# Side chains along a helix: a minibinder for BLOC-1-related complex subunit 7

A lone methionine sits near the middle of a long helical binding site, its flexible, oily side chain flanked by charged and polar neighbours. The site belongs to BLOC-1-related complex subunit 7 from Pleurodeles waltl.

Target sequence: MAAQKTLSSPAISLVDPRTLDTTDRILQEITVVGRRQEAMDLKITDLSVASASIRMDIACLSEKVADLDQCLTTVEDYIGMLPGHDAELQSLWEKLTDLEDRS

The starting design is a 93-residue minibinder that lays two helices along this site.

Starting sequence: GLEEMLKELQKELKKLEKLADKSGEAVANQADAVNEFIDAVASPDNSDMKKIKKLIKKYNKAYADVQDAFEKYGKQDAKRKKLRAENAAAALS

This is the structural model for those sequences.
């Protein structure tokens, strides 16, 4: 058994196969972690695109809201004029009644 | 050694996964705020300018939360990329 050991040869030939398997497994797991992190980077990129699209949509809608607000202000101004129109109609009615009584 | 590097990378991956989930939640909230705003603008019976202004404010908050979530993810991701490069260099030596 002193012939035992051609394993006195290079350190590579003395490497326990179980040690290599463990190292290879750890390196494989490191690769898996990296791939999962890359997948998450892609997810964040997709989310950034979606968020930018949403921001553009609301900018367009905000402009339409401003247009509607202006329309509402115009209608409120017209409604504010109605009391004056009522007063004019009442005055005309009184004049017509007065003319009719004199006739 | 390698096992310590793996454990550190796995820890950083878990942090990154949580930040990615938070980013997804923030973008979903941004989408919900816009949809609520769209519904309010499109409905004649619900066209209250005061309500619409409140919904714009809610959207601005949701978008700020998205920006915060993306920033946190980006900082963690940069830390991860630096660590991965350092580990790759160590494995070559």
């Amino acid at each position: 058994m002193a012939a035992q050991k051609t394993l006195s040869s290079p350190a590579i030939s003395l490497v326990d196969p179980r040690t290599l398997d463990t190292t290879d497994r750890i390196l494989q797991e490191i690769t898996v972690v990296g791939r999962r992190q890359e997948a998450m980077d892609l997810k964040i990129t997709d989310l950034s695109v979606a968020s930018a699209s949403i921001r553009m949509d609301i900018a367009c809608l905000s402009e339409k809201v401003a247009d509607l607000d202006q329309c509402l202000t115009t209608v409120e101004d017209y409604i504010g004029m109605l009391p004056g129109h009522d007063a004019e109609l009442q005055s005309l009615w009184e004049k017509l009644t007065d003319l009719e009584d004199r006739s | 050694g390698l096992e310590e590097m793996l454990k550190e990378l796995q820890k950083e991956l878990k942090k990154l996964e949580k930040l990615a989930d938070k980013s997804g939640e923030a973008v979903a909230n941004q989408a919900d705020a816009v949809n609520e705003f769209i519904d309010a603008v499109a409905s004649p019976d619900n066209s209250d300018m005061k309500k619409i202004k409140k919904l714009i404010k809610k959207y601005n908050k949701a978008y700020a939360d998205v920006q915060d979530a993306f920033e946190k993810y980006g900082k963690q991701d940069a830390k991860r990329k630096k660590l991965r490069a350092e580990n790759a260099a160590a494995a070559l030596s």

All structures and binding outcomes here are computed predictions, not measurements. Each variant makes a replacement in the baseline, the best design so far, and is compared with it.

## 1. M49I

As for M49I, the binder ends up with worse predicted binding. Met49, on binder helix 2, rests against the target's Val65 and Asp69; with isoleucine, no reliable complex emerges. The shorter, branched side chain may lack methionine's reach. Met49 stays.

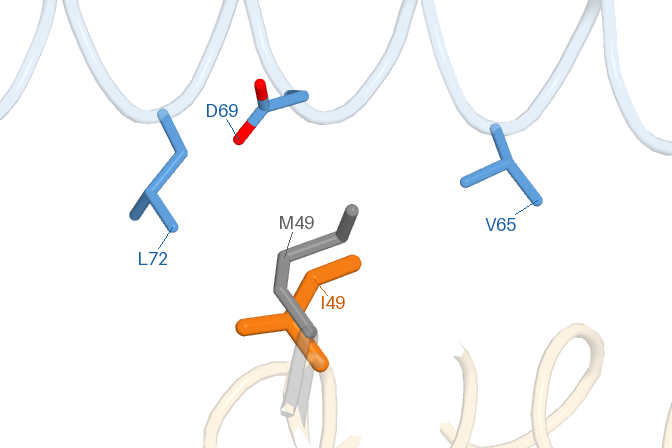
M49I laid onto the baseline pose, with the old side chain gray, the new one orange, and target Val65, Asp69 and Leu72 blue. Only one of the repeated predictions is pictured each time, with dashes for its possible hydrogen bonds; the text goes by what most predictions agree on, which may be fewer bonds.

## 2. E12T

In this binder, E12T leaves predicted binding about the same. Neither side chain at this helix 1 position keeps a steady hold on the target, which probably explains the tolerance, although binder Leu16 loses its contact with target Gln37. The baseline keeps Glu12.

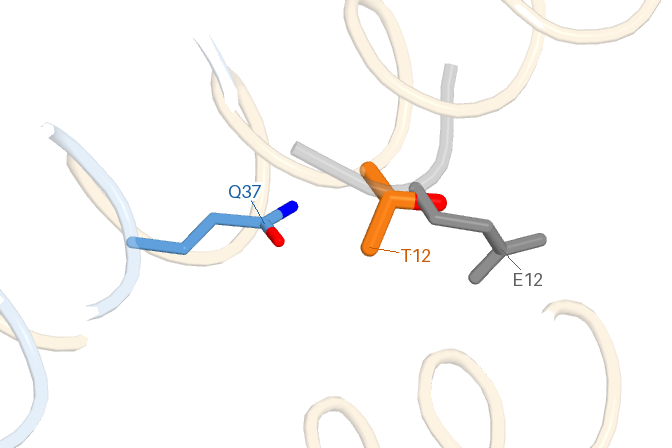
E12T, shown with target Gln37.

## 3. R80K

For R80K, the direction of predicted binding is sharply downward. Arg80, on binder helix 2, packs against and hydrogen-bonds to target Gln37 and forms a salt bridge with target Asp41. The lysine variant cannot be placed with confidence and is dropped. Lysine keeps the charge but lacks arginine's broad guanidinium group, so positive charge alone seems insufficient here.

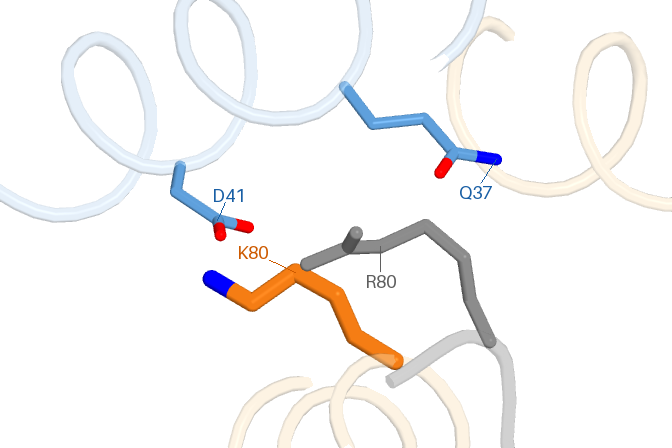
R80K laid onto the baseline pose, with target Gln37 and Asp41.

## 4. A31L

If A31L is applied, modelled binding stays roughly flat. Ala31, on binder helix 1, only grazes target Ile54, whereas leucine packs against it. The added hydrophobic contact brings no evident benefit, so Ala31 remains.

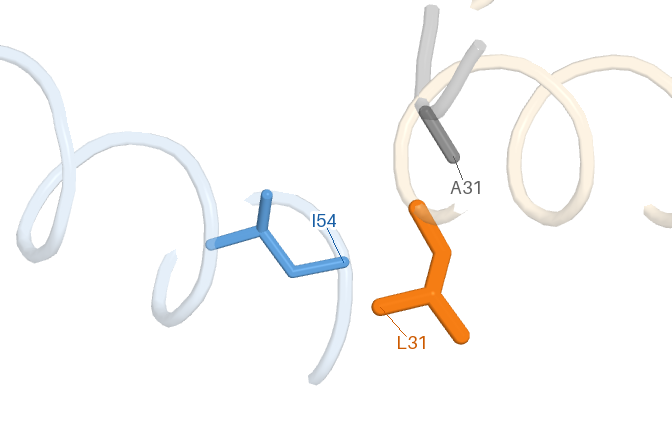
A31L beside target Ile54.

## 5. F70A

Under F70A, the interface is predicted to weaken. Phe70, on binder helix 2, covers target Leu47 and Ser48, and the alanine variant has no dependable bound arrangement. A methyl group probably leaves much of the ring's space unfilled. Phe70 is kept.

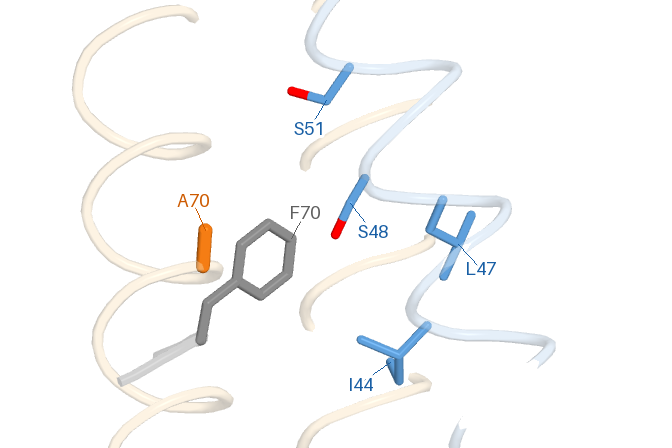
F70A with target Ile44, Leu47, Ser48 and Ser51.

## 6. F37D

With F37D, the binder ends up far worse in predicted binding. Phe37, on binder helix 1, lies across target Ile58, Leu61 and Val65. Aspartate yields no convincing complex, plausibly because it removes that packing and puts a charge against an oily surface with nothing to replace its surrounding water. Phe37 stays.

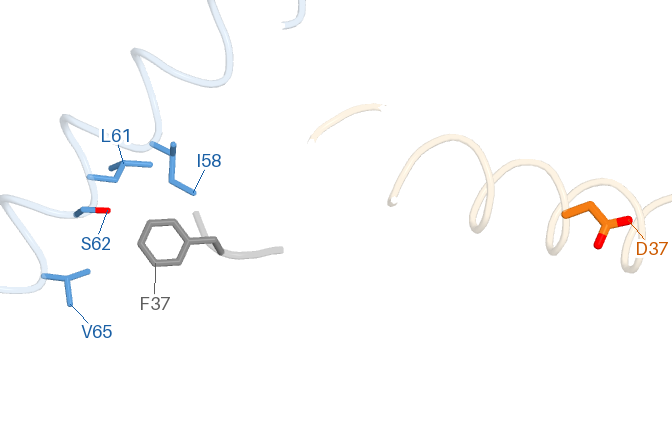
F37D laid onto the baseline pose, with target Ile58, Leu61, Ser62 and Val65.

## 7. L2I

In this binder, L2I does little to computed binding. At the start of binder helix 1, Leu2 contacts target Leu27, while isoleucine contacts neighbouring Ile26 instead. One hydrophobic contact apparently substitutes for another, and the baseline stands.

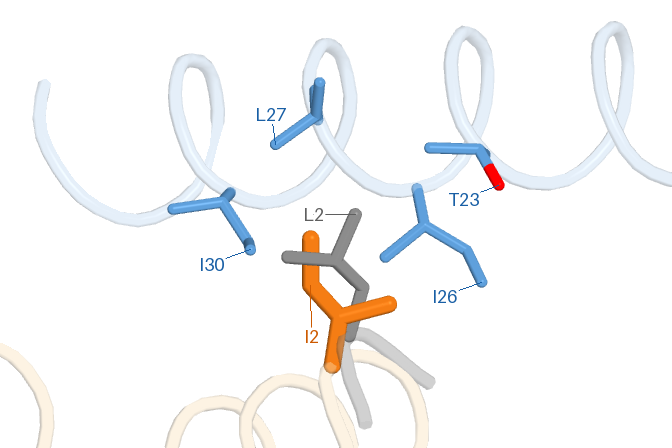
L2I with target Thr23, Ile26, Leu27 and Ile30.

## 8. L6K

For L6K, predicted binding heads steeply downward. Leu6, on binder helix 1, nestles among target Ile26, Glu29 and Ile30; with lysine, the binder's placement becomes uncertain. Lysine could in principle pair with the glutamate, but a charge beside the isoleucines likely costs more than that would repay. Leu6 is retained.

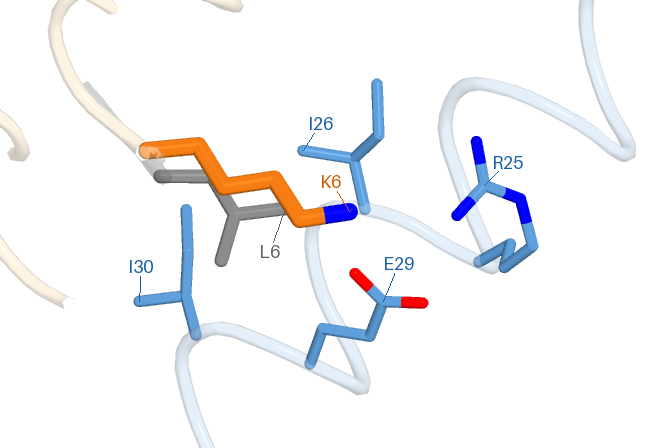
L6K laid onto the baseline pose, with target Arg25, Ile26, Glu29 and Ile30.

## 9. A20E

If A20E is applied, binding is predicted to go up. Ala20, on binder helix 1, touches the target's central methionine, Met40. Glutamate keeps that contact and also packs against target Lys43, which loses its salt bridge to binder Asp21. The gain may come from reach, since even charged side chains have carbon stems that can pack. This variant becomes the baseline.

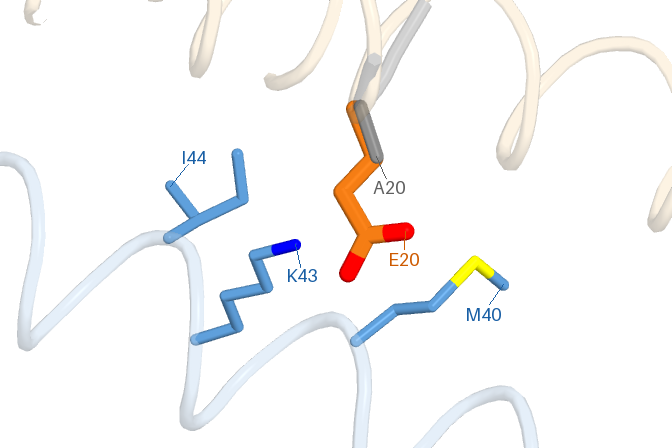
A20E with target Met40, Lys43 and Ile44.

## 10. K81N

Under K81N, the modelled interface becomes neither clearly stronger nor weaker. Lys81, on binder helix 2, brushes target Asp41, while asparagine hydrogen-bonds to target Gln37. Such a bond may gain little because it replaces bonds to water. Lys81 stays.

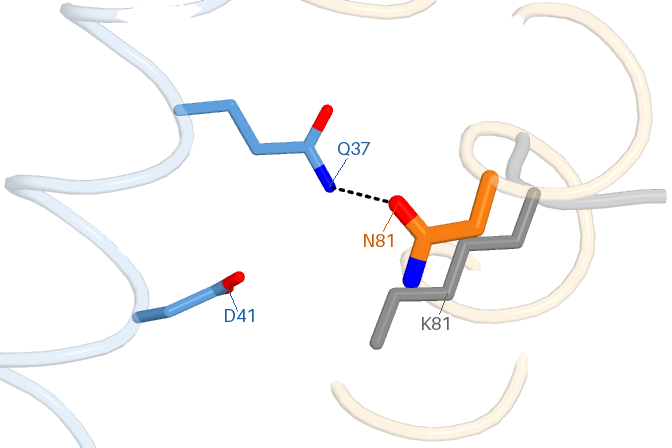
K81N with target Gln37 and Asp41.

## 11. Y63H

As for Y63H, predicted binding ends up worse. Both rings at this helix 2 position lean on target Arg55. Nearby, binder Phe70 gains contact with target Ser51, while binder Gln30 loses its hydrogen bond to that serine's backbone. The smaller ring may shift the local fit unfavourably. Tyr63 is kept.

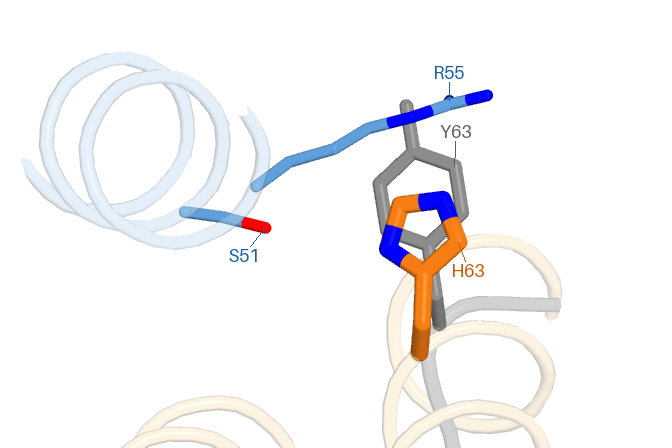
Y63H with target Ser51 and Arg55.

## 12. V34A

In this binder, V34A greatly boosts predicted binding. Val34, on binder helix 1, contacts target Ile54 and Ile58, and alanine keeps only Ile58. Around it, however, binder Ile38 now reaches target Ile58, binder Val41 meets target Leu61, and binder Tyr59 meets target Ile54.

A reasonable inference is that the branched valine props the helices apart, and that alanine, which also favours helix formation, lets them settle together. The new baseline carries A20E/V34A.

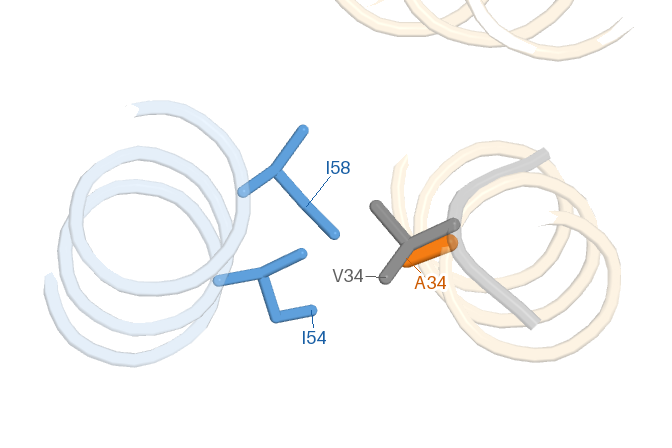
V34A with target Ile54 and Ile58.

## 13. R80V

For R80V, the direction of predicted binding is upward. In this baseline, binder Arg80 merely packs against target Gln37, without its earlier hydrogen bond or salt bridge, and valine preserves that packing. On binder helix 1, Glu3 gains a salt bridge to target Arg25, Gln10 hydrogen-bonds to target Glu29, and Leu9 moves from target Ile30 to Val33. Binder Leu2 and Leu6 let go of target Leu27 and Ile30, respectively.

A compact, uncharged side chain may suit this spot once arginine's polar bonds are absent. Lysine, tested on the starting design, offers neither that compactness nor the guanidinium group. The baseline becomes A20E/V34A/R80V.

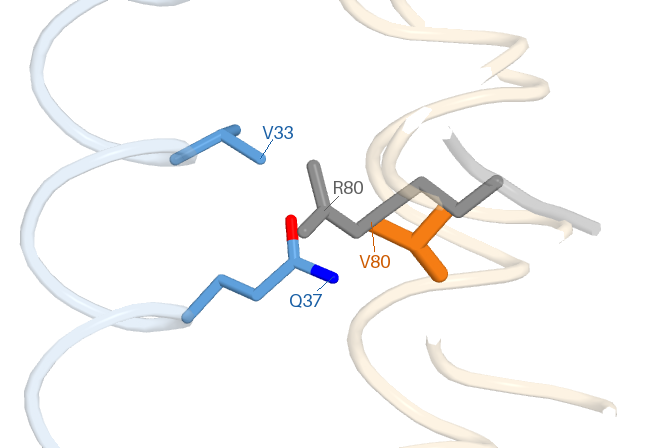
R80V with the old binder laid onto the new pose, beside target Val33 and Gln37.

## 14. A31S

If A31S is applied, expected binding stays about level. Serine, like the binder's alanine, only skims target Ile54. Together with the leucine result, this suggests a tolerant position at the rim of the interface. Ala31 remains.

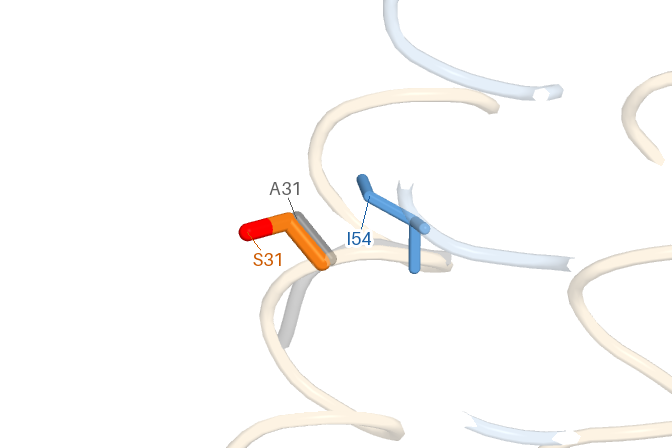
A31S beside target Ile54.

## 15. Q30W

Under Q30W, the predicted interface becomes weaker. Gln30, on binder helix 1, hydrogen-bonds to the side chain and backbone of target Ser51 and packs against it and Ile54. Tryptophan extends the packing to target Arg55 but forfeits the bonds. Binder Val41 and Met49 also lose target Leu61 and Val65, respectively, suggesting that the bulky ring disturbs the fit further along. Gln30 stays.

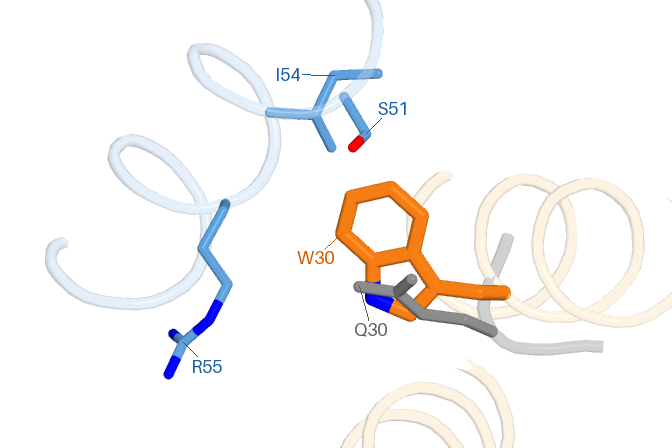
Q30W with target Ser51, Ile54 and Arg55.

## 16. E20Q

With E20Q, the binder is predicted to bind about as well as before. Binder Glu20 by now forms a salt bridge with target Lys43, besides packing against it and Met40. Glutamine loses the bridge, keeps the packing and adds target Ile44, which suggests that reach matters more than charge here. Glu20 is retained.

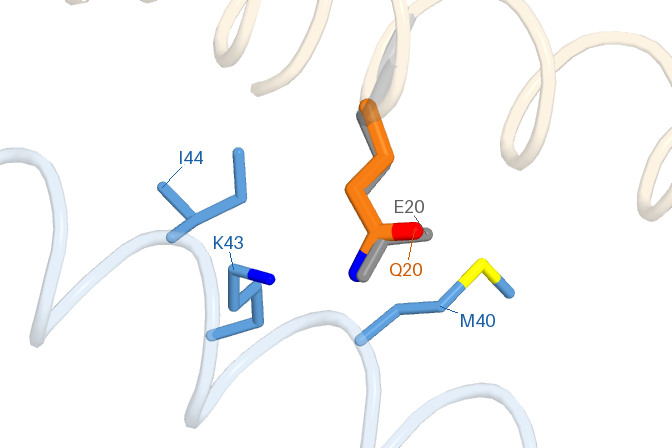
E20Q with target Met40, Lys43 and Ile44.

## 17. L16N

In this binder, L16N does not appreciably alter modelled binding. Leu16, on binder helix 1, touches target Gln37 and Met40, and asparagine keeps only Met40. Neighbours may compensate, as binder Leu13 picks up target Gln37 and binder Glu20 reaches target Ile44. The baseline is unchanged.

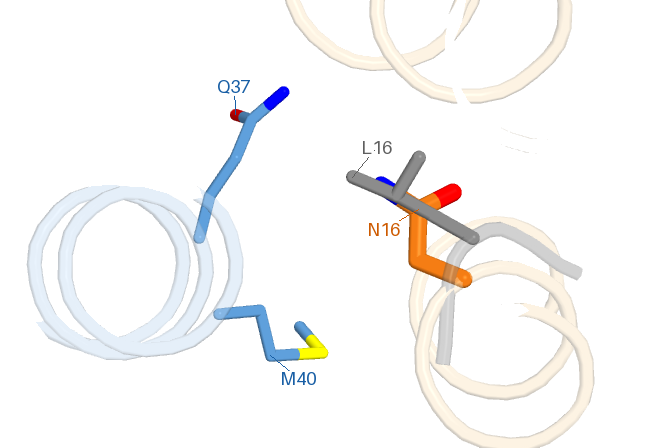
L16N with target Gln37 and Met40.

## 18. V80L

For V80L, predicted binding moves in no clear direction. Leucine keeps valine's contact with target Gln37 and adds Val33. Binder Leu9 regains target Ile30, but binder Leu13 loses target Met40 and binder Gln10 its bond to target Glu29. Gains and losses seem to cancel, and Val80 stays.

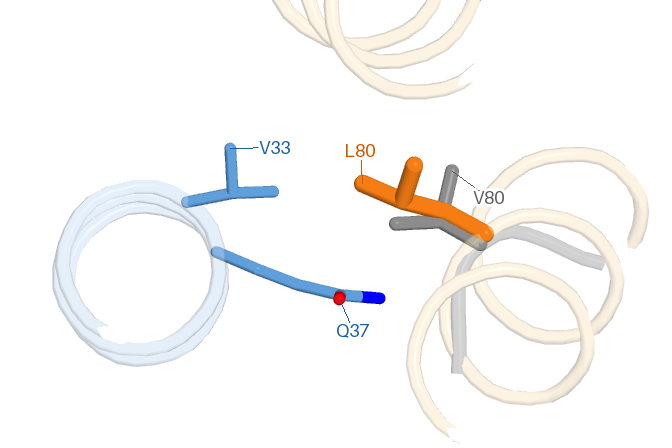
V80L with target Val33 and Gln37.

## 19. D77S

If D77S is applied, computed binding stays essentially flat. Asp77, on binder helix 2, hydrogen-bonds to target Gln37 but sits near the like-charged target Asp41. Serine removes that repulsion and hydrogen-bonds to both residues. These contacts look more favourable, so they do not explain the result. Asp77 remains.

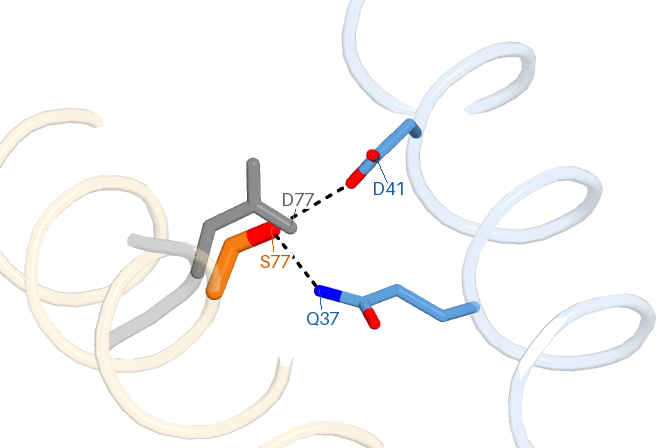
D77S with target Gln37 and Asp41.

## The resulting design

The best design overall is A20E/V34A/R80V, with far better predicted binding than the start and a confidently modelled interface.

Final sequence: GLEEMLKELQKELKKLEKLEDKSGEAVANQADAANEFIDAVASPDNSDMKKIKKLIKKYNKAYADVQDAFEKYGKQDAKVKKLRAENAAAALS

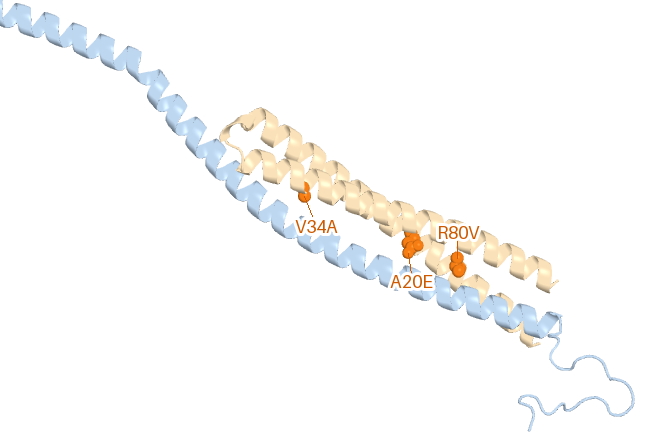
The final complex, with the target pale blue, the binder pale orange and the A20E/V34A/R80V side chains as orange spheres.

## What this target wants from a binder

The predictions favour hydrophobic anchors spread along the target helix: binder Leu6 against target Ile26, binder Phe70 against target Leu47, binder Phe37 against target Ile58 and Leu61, and binder Met49 against target Val65. They also favour binder Gln30 for hydrogen bonding to target Ser51, and tyrosine over histidine at binder position 63, beside target Arg55.

Size needs matching to each spot. The modelled binder does best with a small residue at 34, a glutamate or glutamine at 20 that reaches target Met40 and Lys43, and valine or leucine at 80 beside target Gln37. Binder positions 2, 12, 16, 31, 77 and 81 tolerate the replacements tried.

The predictions argue against putting charge into the hydrophobic contacts at binder positions 6 and 37, shortening 49 or 70, crowding 30 or 34, and treating lysine as a stand-in for arginine at 80.